# Nanobody mutations at an acidic loop of a Dyadobacter EthD protein

An aspartate set in a loop rich in acidic residues was the most distinctive feature of this site on the target, an EthD domain-containing protein from Dyadobacter. The binder was a 123-residue nanobody. All structures and binding outcomes here were computed, and only experiments could confirm them.

Target sequence: MFKITVIYPRTAEDDFNIGYYIDSHTPMIKELLGPYGLVKVDVEVGIAGAAPGSEPPYELICGIYFNDLVSLQTGMDAQGPTLIADVPNFTSVIPTMQISRVE

Starting nanobody: AVQLQASGGGFVQPGGSLRLSCAASGFTFSSHGMGWFRQAPGKEREFVSAITLRGKYTYYADSVKGRFTISRDNSKNTVYLQMNSLRAEDTATYYCAASSYAEPGKEENYVYWGQGTQVTVSS

Predicted starting complex, target first:
């Protein structure tokens, strides 16, 4: 199992449109990556940091899962630019991305 | 201690207007999304409106869209709900609430709640 994690940091400079992400961007991920062997998409909305009463460091974390790395790379090469082009519709923040193997 | 003090409720005729205020203290207001919920007698509490930390994005229940406007003033630690074209079905106790984010309809993610202010729309 392989995963691309997309992290949107909380910033003093902009708001994050969570409603758009859930209602528009998440379905776009599923539609565009589904033909490339997408397993699932997890959307995590930041509610707090680990310390009591602390602010979440991230607005939203998205996990995009594939069974194998070749499928992940092929799907992201084909549809990644389209998905990145949608980011300005919900934030001005540049997300941090990491590819991981899920043990 | 965290406090959310809602005010501005009252009696109004159908078609009238009210402006609700919710003054916040005891937490960093500018780091929280704010929401309004309402509860009529014998009914479940329902989502009305929400606003993001800086006010860039707002959300409304379908039943109030076009009639209600949420806004905030972070320098005064206050969120507002302007209610226009009021109807009998808008009669309820209105609660303000705070969350680390403004997700519409997800009341379980609101961690701080005010005591509410009564709005009564009578014909």
């Amino acid at each position: 199992m392989f995963k691309i994690t997309v992290i949107y940091p909380r910033t003093a400079e902009d708001d994050f449109n969570i409603g758009y992400y859930i209602d528009s961007h998440t379905p776009m991920i599923k539609e565009l990556l589904g033909p490339y062997g997408l397993v699932k998409v997890d959307v995590e909305v930041g509610i707090a940091g680990a310390a009591p009463g602390s602010e979440p460091p991230y607005e939203l974390i998205c996990g995009i899962y594939f069974n194998d790395l070749v499928s992940l790379q092929t799907g992201m090469d084909a549809q990644g630019p389209t998905l990145i082009a949608d980011v300005p519709n919900f934030t001005s923040v540049i997300p941090t991305m990491q590819i991981s193997r899920v043990e | 201690a965290v406090q959310l003090q809602a005010s501005g409720g009252g009696f109004v005729q159908p078609g009238g207007s009210l402006r609700l205020s919710c003054a916040a203290s005891g937490f960093t207001f500018s780091s929280h999304g704010m929401g309004w919920f309402r509860q009529a007698p014998g009914k479940e509490r329902e989502f009305v409106s929400a606003i993001t930390l800086r006010g860039k994005y707002t959300y409304y229940a379908d039943s109030v869209k076009g009639r209600f406007t949420i806004s905030r003033d972070n320098s005064k630690n206050t969120v507002y709900l302007q209610m226009n074209s009021l109807r009998a079905e808008d009669t309820a106790t209105y609660y303000c609430a705070a969350s680390s984010y403004a997700e519409p309809g997800k009341e379980e993610n609101y961690v701080y709640w005010g005591q509410g202010t009564q709005v009564t729309v009578s014909s």

Numbering runs sequentially along each chain and follows no antibody scheme. The aspartate, target D15, was surrounded by binder residues T52, R54, G55, K56 and Y57 of CDR2, the second of three binding loops. Nearby, binder Y59 hydrogen-bonded to target N17. In CDR1, S31 reached target E55, while in CDR3, S100 and Y101 lay against target I47. Each mutant was built on and compared with the best design so far, called the template.

## Mutant 1: R54E/Y57L

With R54E/Y57L, the modelled complex seemed more loosely bound. Binder R54 had formed a salt bridge with target D15 and hydrogen bonds to the loop's backbone, while Y57 had rested on target D15, F16 and N17. The mutant could not be placed reliably. Glutamate was plausibly repelled by the acidic loop, although losing the aromatic ring may also have mattered.

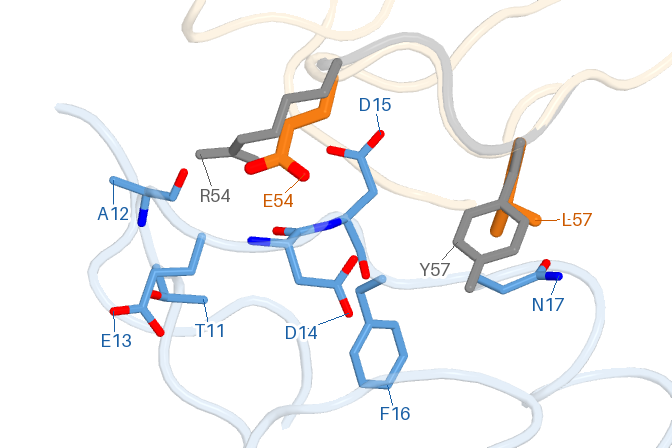
R54E/Y57L overlaid on the template's pose beside target T11 to N17, with old side chains gray, new ones orange and target residues blue. Throughout, dashed lines are the polar contacts of just the one model drawn; the text goes by what most predictions agree on, which may be fewer bonds.

## Mutant 2: T52P

Given T52P, the mutant was expected to fall short of the template in binding. The CDR2 threonine had touched target D15 and hydrogen-bonded to it. No dependable pose emerged, but proline has no hydrogen-bond donor and restricts the backbone, and either property could have disturbed the fit around the aspartate.

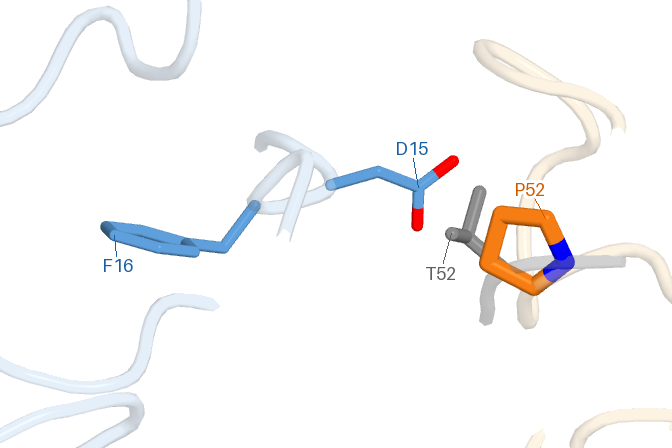
T52P beside target D15 and F16.

## Mutant 3: T52K

T52K was predicted to hurt binding. It removed the same hydroxyl beside target D15, and the new arrangement remained uncertain. Lysine can pair with aspartate, but its charge sits at the end of a long chain, probably too long for a position already touching the target.

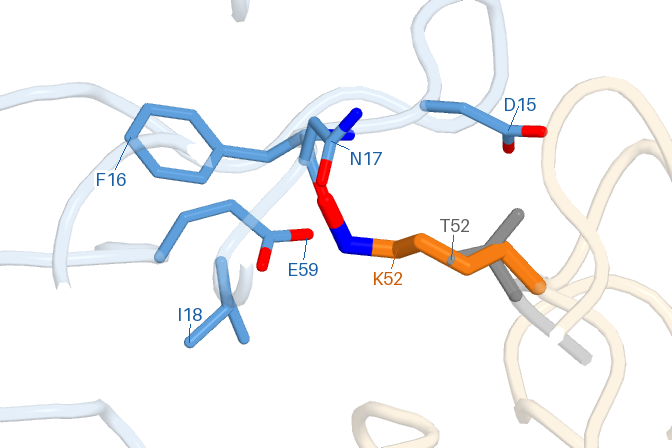
T52K with target D15 to I18 and E59.

## Mutant 4: Y57S/Y101W/E108A

Once Y57S/Y101W/E108A was made, the binder was predicted to grip more loosely than the template. Binder Y57 had covered target D15 to N17, Y101 had leaned on the hydrophobic target residues I18, V45 and I47, and E108 in CDR3 had lacked a lasting partner. Without a trustworthy pose, lost packing from serine and crowding from tryptophan were both possible causes.

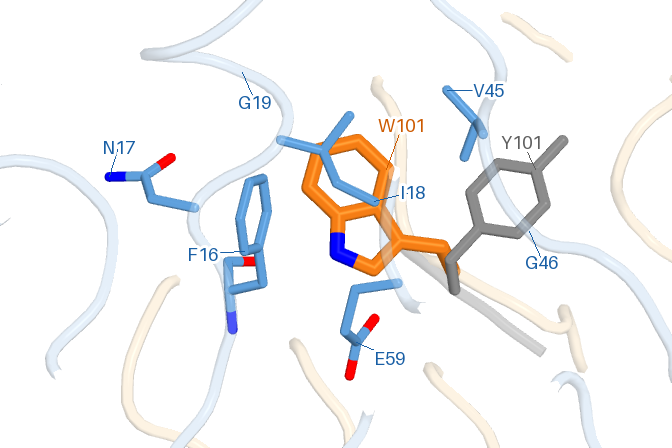
Y101W overlaid on the template's pose, near target I18, V45 and G46.

## Mutant 5: L53Q

With L53Q, the computed complex seemed more tightly bound. The CDR2 leucine had only grazed target R10 and D15, and glutamine brushed these and target E59. Binder S31 gained a backbone hydrogen bond to target R10 while losing its packing against target E55. A polar amide probably suited these charged surroundings better than a hydrocarbon. This mutant became the template.

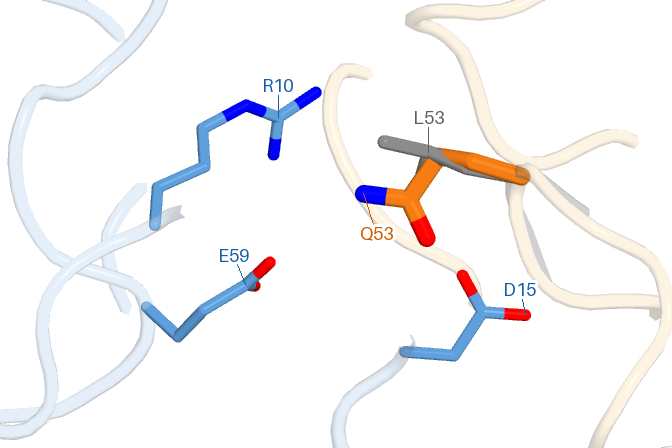
L53Q among target R10, D15 and E59.

## Mutant 6: Y59F/S100R

Given Y59F/S100R, binding was expected to fall far short of the template's. Binder Y59 had hydrogen-bonded to target N17, and S100 had nestled against target I47 and P56, bonding to R10 and the I47 backbone. The mutant found no convincing placement. Phenylalanine lacked the hydroxyl, and arginine may have been too bulky or been repelled by target R10.

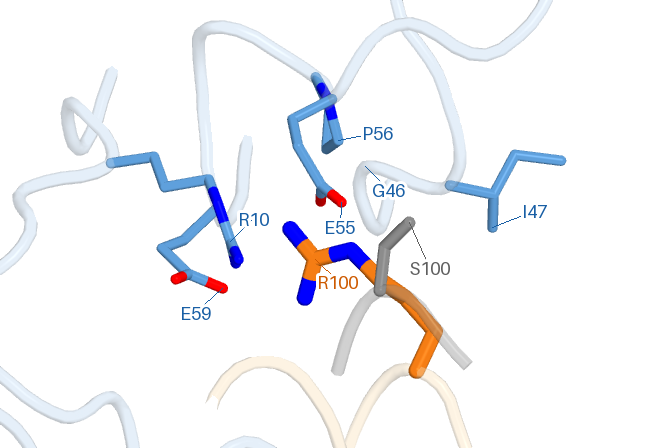
S100R near target R10, I47, E55 and P56.

## Mutant 7: R54Y/Y101W/E103R

R54Y/Y101W/E103R hurt predicted binding badly. In the template, R54 had lain along target E13 to D15, Y101 against target I18 and V45 to I47, and E103 in CDR3 against target I18. The new contacts could not be established. Removing a positive charge from beside the acidic loop was one plausible cost, but the three mutations could not be judged separately.

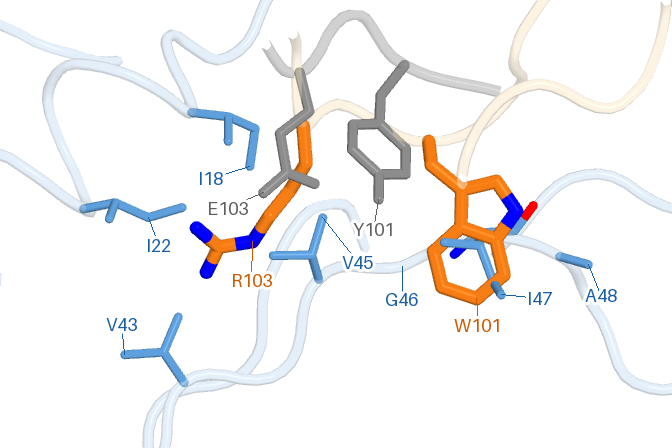
Y101W/E103R overlaid on the template's pose, near target I18, I22, V45 and I47.

## Mutant 8: N109L

Once N109L was made, the binder was predicted to grip about as tightly as the template. The CDR3 asparagine had only skimmed target I47, whereas leucine packed against it. Meanwhile, binder Y101 lost contact with target G46, so a gain and a loss may have cancelled. The template stayed unchanged.

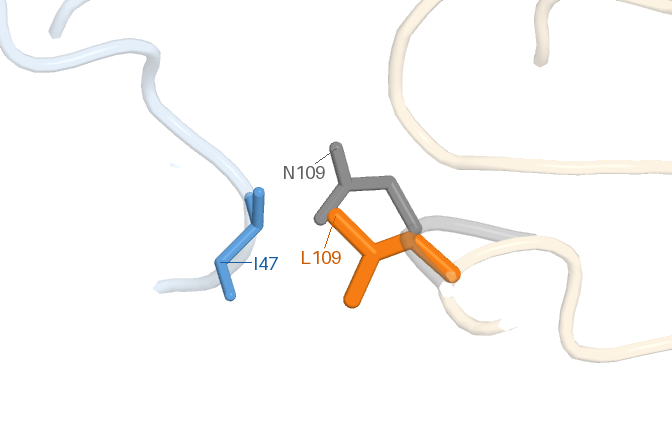
N109L beside target I47.

## Mutant 9: S31T/Y101N

With S31T/Y101N, the modelled complex seemed far more tightly bound. Threonine kept serine's hydrogen bonds to target R10 and E55 and added packing against E55, plausibly through its extra methyl group. Asparagine gave up tyrosine's contacts with target I18 and I47, stayed against V45 and hydrogen-bonded to the G46 backbone. Binder E103 also reached target I22. Either mutation could have driven the gain, and both entered the template.

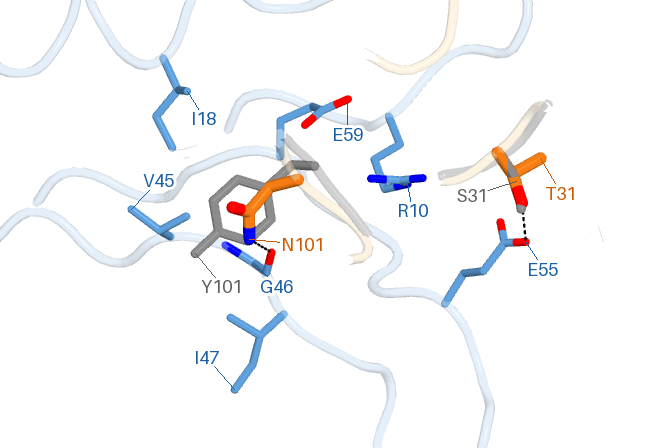
S31T/Y101N with target R10, I18, V45, G46 and E55.

## Mutant 10: T52Y/N109W

Given T52Y/N109W, the mutant was expected to bind far less well than the template. Large rings replaced binder T52, which had bonded to target D15, and N109, which by now rested on target I47. No reliable pose resulted. Together with the proline and lysine results, this suggested that position 52 needed a small hydrogen-bond donor, though the tryptophan may have added to the loss.

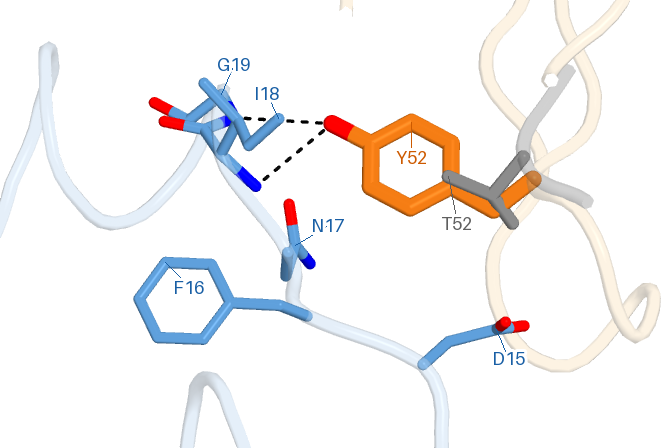
T52Y beside target D15 to G19.

## Mutant 11: R54Y/Y59S

R54Y/Y59S was computed to weaken binding greatly. Binder R54 had bonded to the backbone of target A12 and lined the acidic loop, while Y59 had bonded to target N17 and the backbone of I18 and G19. The mutant's position was unresolved. Tyrosine lacked arginine's charge, and serine, despite its hydroxyl, was probably too short to reach Y59's partners.

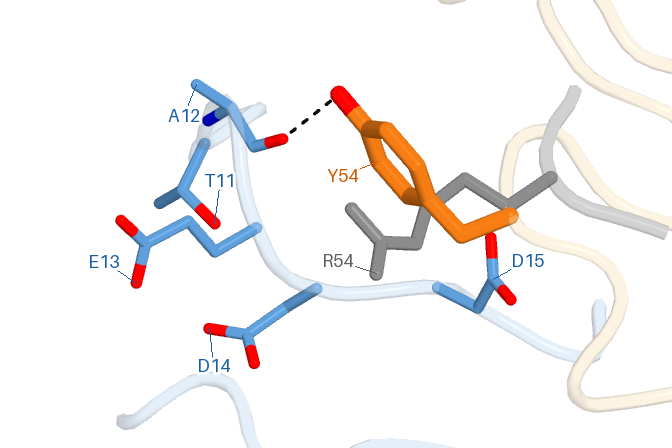
R54Y beside target T11 to D15.

## Mutant 12: S100D

Once S100D was made, the predicted grip was far looser than the template's. Aspartate still touched target I47 but lost serine's hydrogen bonds to target R10 and the I47 backbone, along with the packing against target P56. No salt bridge to R10 appeared. A carboxylate is costly to strip of water, and this snug spot apparently offered little in return.

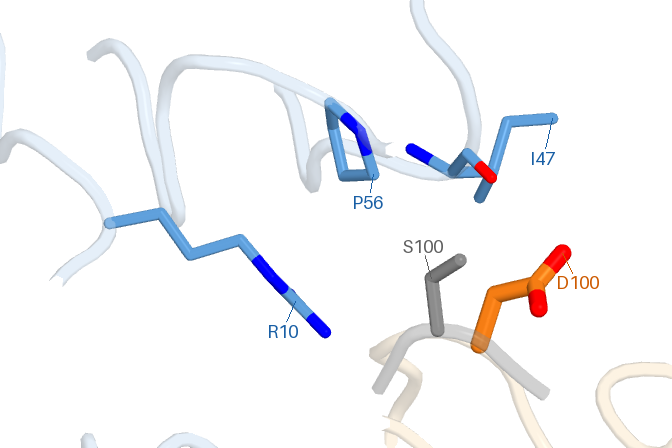
S100D with target R10, I47 and P56.

## Mutant 13: Y57F/N109R

With Y57F/N109R, the modelled complex seemed far more loosely bound. Phenylalanine kept tyrosine's contacts and added target F90, while arginine stayed on target I47 and bonded to the G46 backbone. Binder Y59 gained packing against target N17, N101 traded target V45 for I18, and E103 left target I22. These contacts did not explain so large a loss.

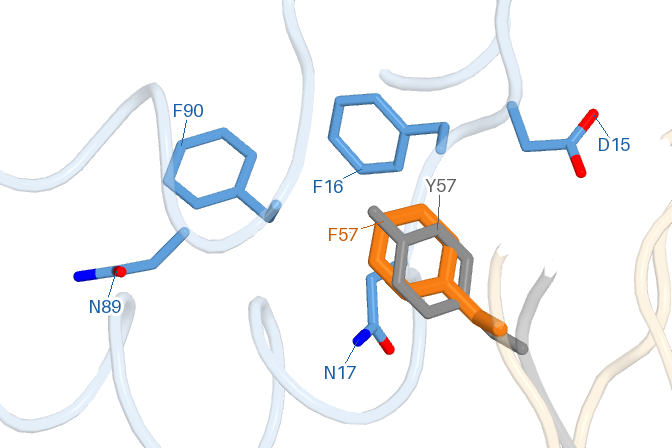
Y57F with target D15, F16, N17, N89 and F90.

## Mutant 14: R54W/Y59S/S100I

Given R54W/Y59S/S100I, binding was expected to fall far below the template's. Tryptophan preserved much of arginine's loop contact, though without the charge. Serine lost Y59's hold on target N17 to G19, and isoleucine kept target R10 and P56 but lost I47. Binder T31 also lost its hydrogen bond to target E55. New contacts from binder Q53, Y57 and N101 apparently could not compensate.

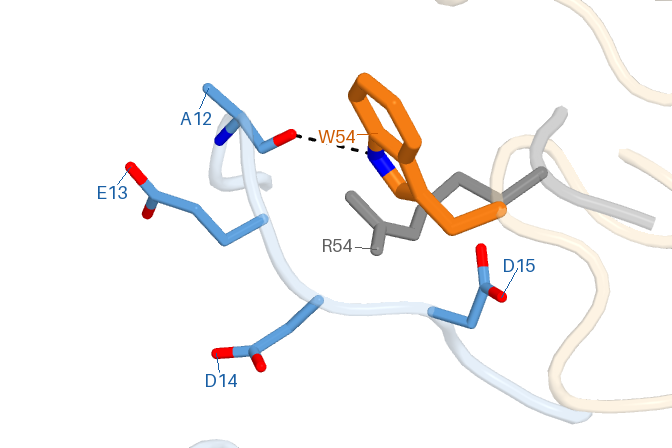
R54W beside target A12 to D15.

## Mutant 15: N109L

N109L, now on the template carrying S31T/Y101N, was predicted to hurt binding. Leucine lay against target I47 as asparagine had, and binder N101 gained contact with target I18, so the contacts offered no clear cause. The same mutation had been neutral earlier, suggesting that its effect depended on the rest of the binder.

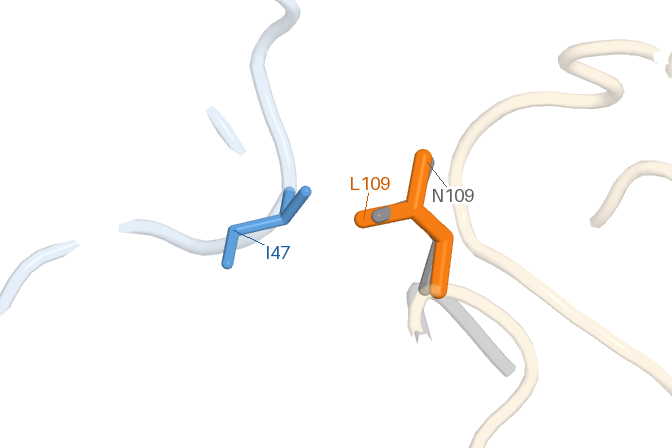
N109L next to target I47.

## Mutant 16: N101Y/E103G/N109L

Once N101Y/E103G/N109L was made, the binder was predicted to grip more tightly than the template. The restored tyrosine packed against target I18 and V45, giving up the bond to G46. Glycine dropped E103's contacts with target I18 and I22, leucine stayed on target I47, and binder S100 lost its bond to the I47 backbone. Glycine's flexibility may have helped CDR3 seat the two larger side chains, but no mutant tested it alone. All three mutations were kept.

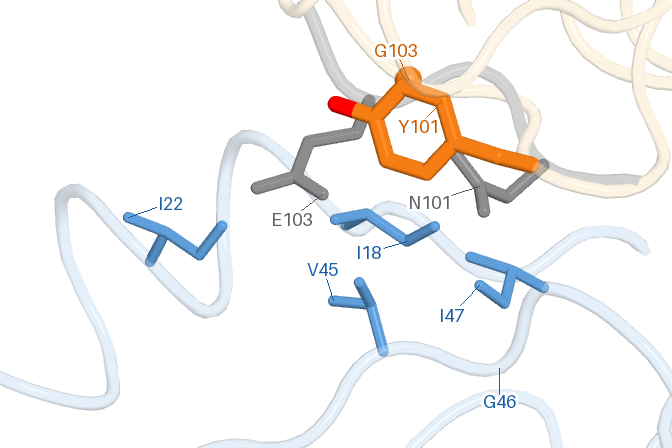
N101Y/E103G with target I18, I22 and V45 to I47.

## The best design and what the predictions favored

Mutant 16 was the best overall, with far better predicted binding than the start and a confidently modelled interface. Its net mutations were S31T/L53Q/E103G/N109L.

Final sequence: AVQLQASGGGFVQPGGSLRLSCAASGFTFSTHGMGWFRQAPGKEREFVSAITQRGKYTYYADSVKGRFTISRDNSKNTVYLQMNSLRAEDTATYYCAASSYAGPGKEELYVYWGQGTQVTVSS

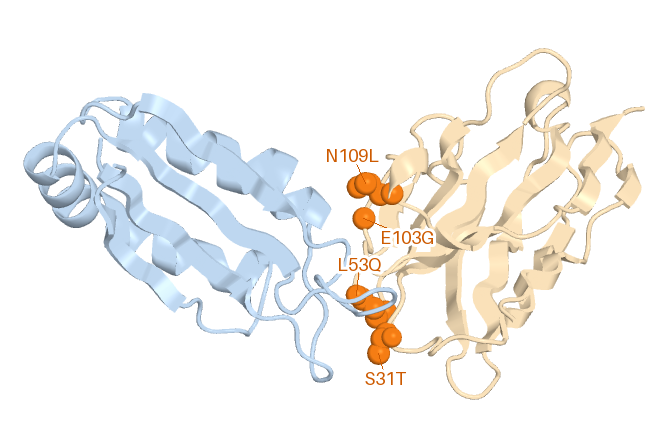
The whole final complex, with the target pale blue, the binder pale orange and side chains that differ from the start as orange spheres.

The predictions favored a CDR2 wrapped around target D15: a small hydroxyl-bearing T52, a polar Q53, a positive R54, backbone hydrogen bonds from residues 54 to 56, and K56 paired with target D14. Binder Y57 and Y59 extended the interface toward target G19. Every mutant that replaced R54 or either of these tyrosines fared worse, although each carried other mutations too.

Elsewhere, they favored threonine at binder position 31 against target E55 and a small, neutral serine at 100 beside target R10. The hydrophobic target patch of I18, V45 and I47 accepted tyrosine or asparagine at binder position 101, with Y101, G103 and L109 best supported as a set. The predictions argued against proline or long side chains at 52 and charge at 100, and less directly against bulk at 100, tryptophan at 101, and tryptophan or arginine at 109.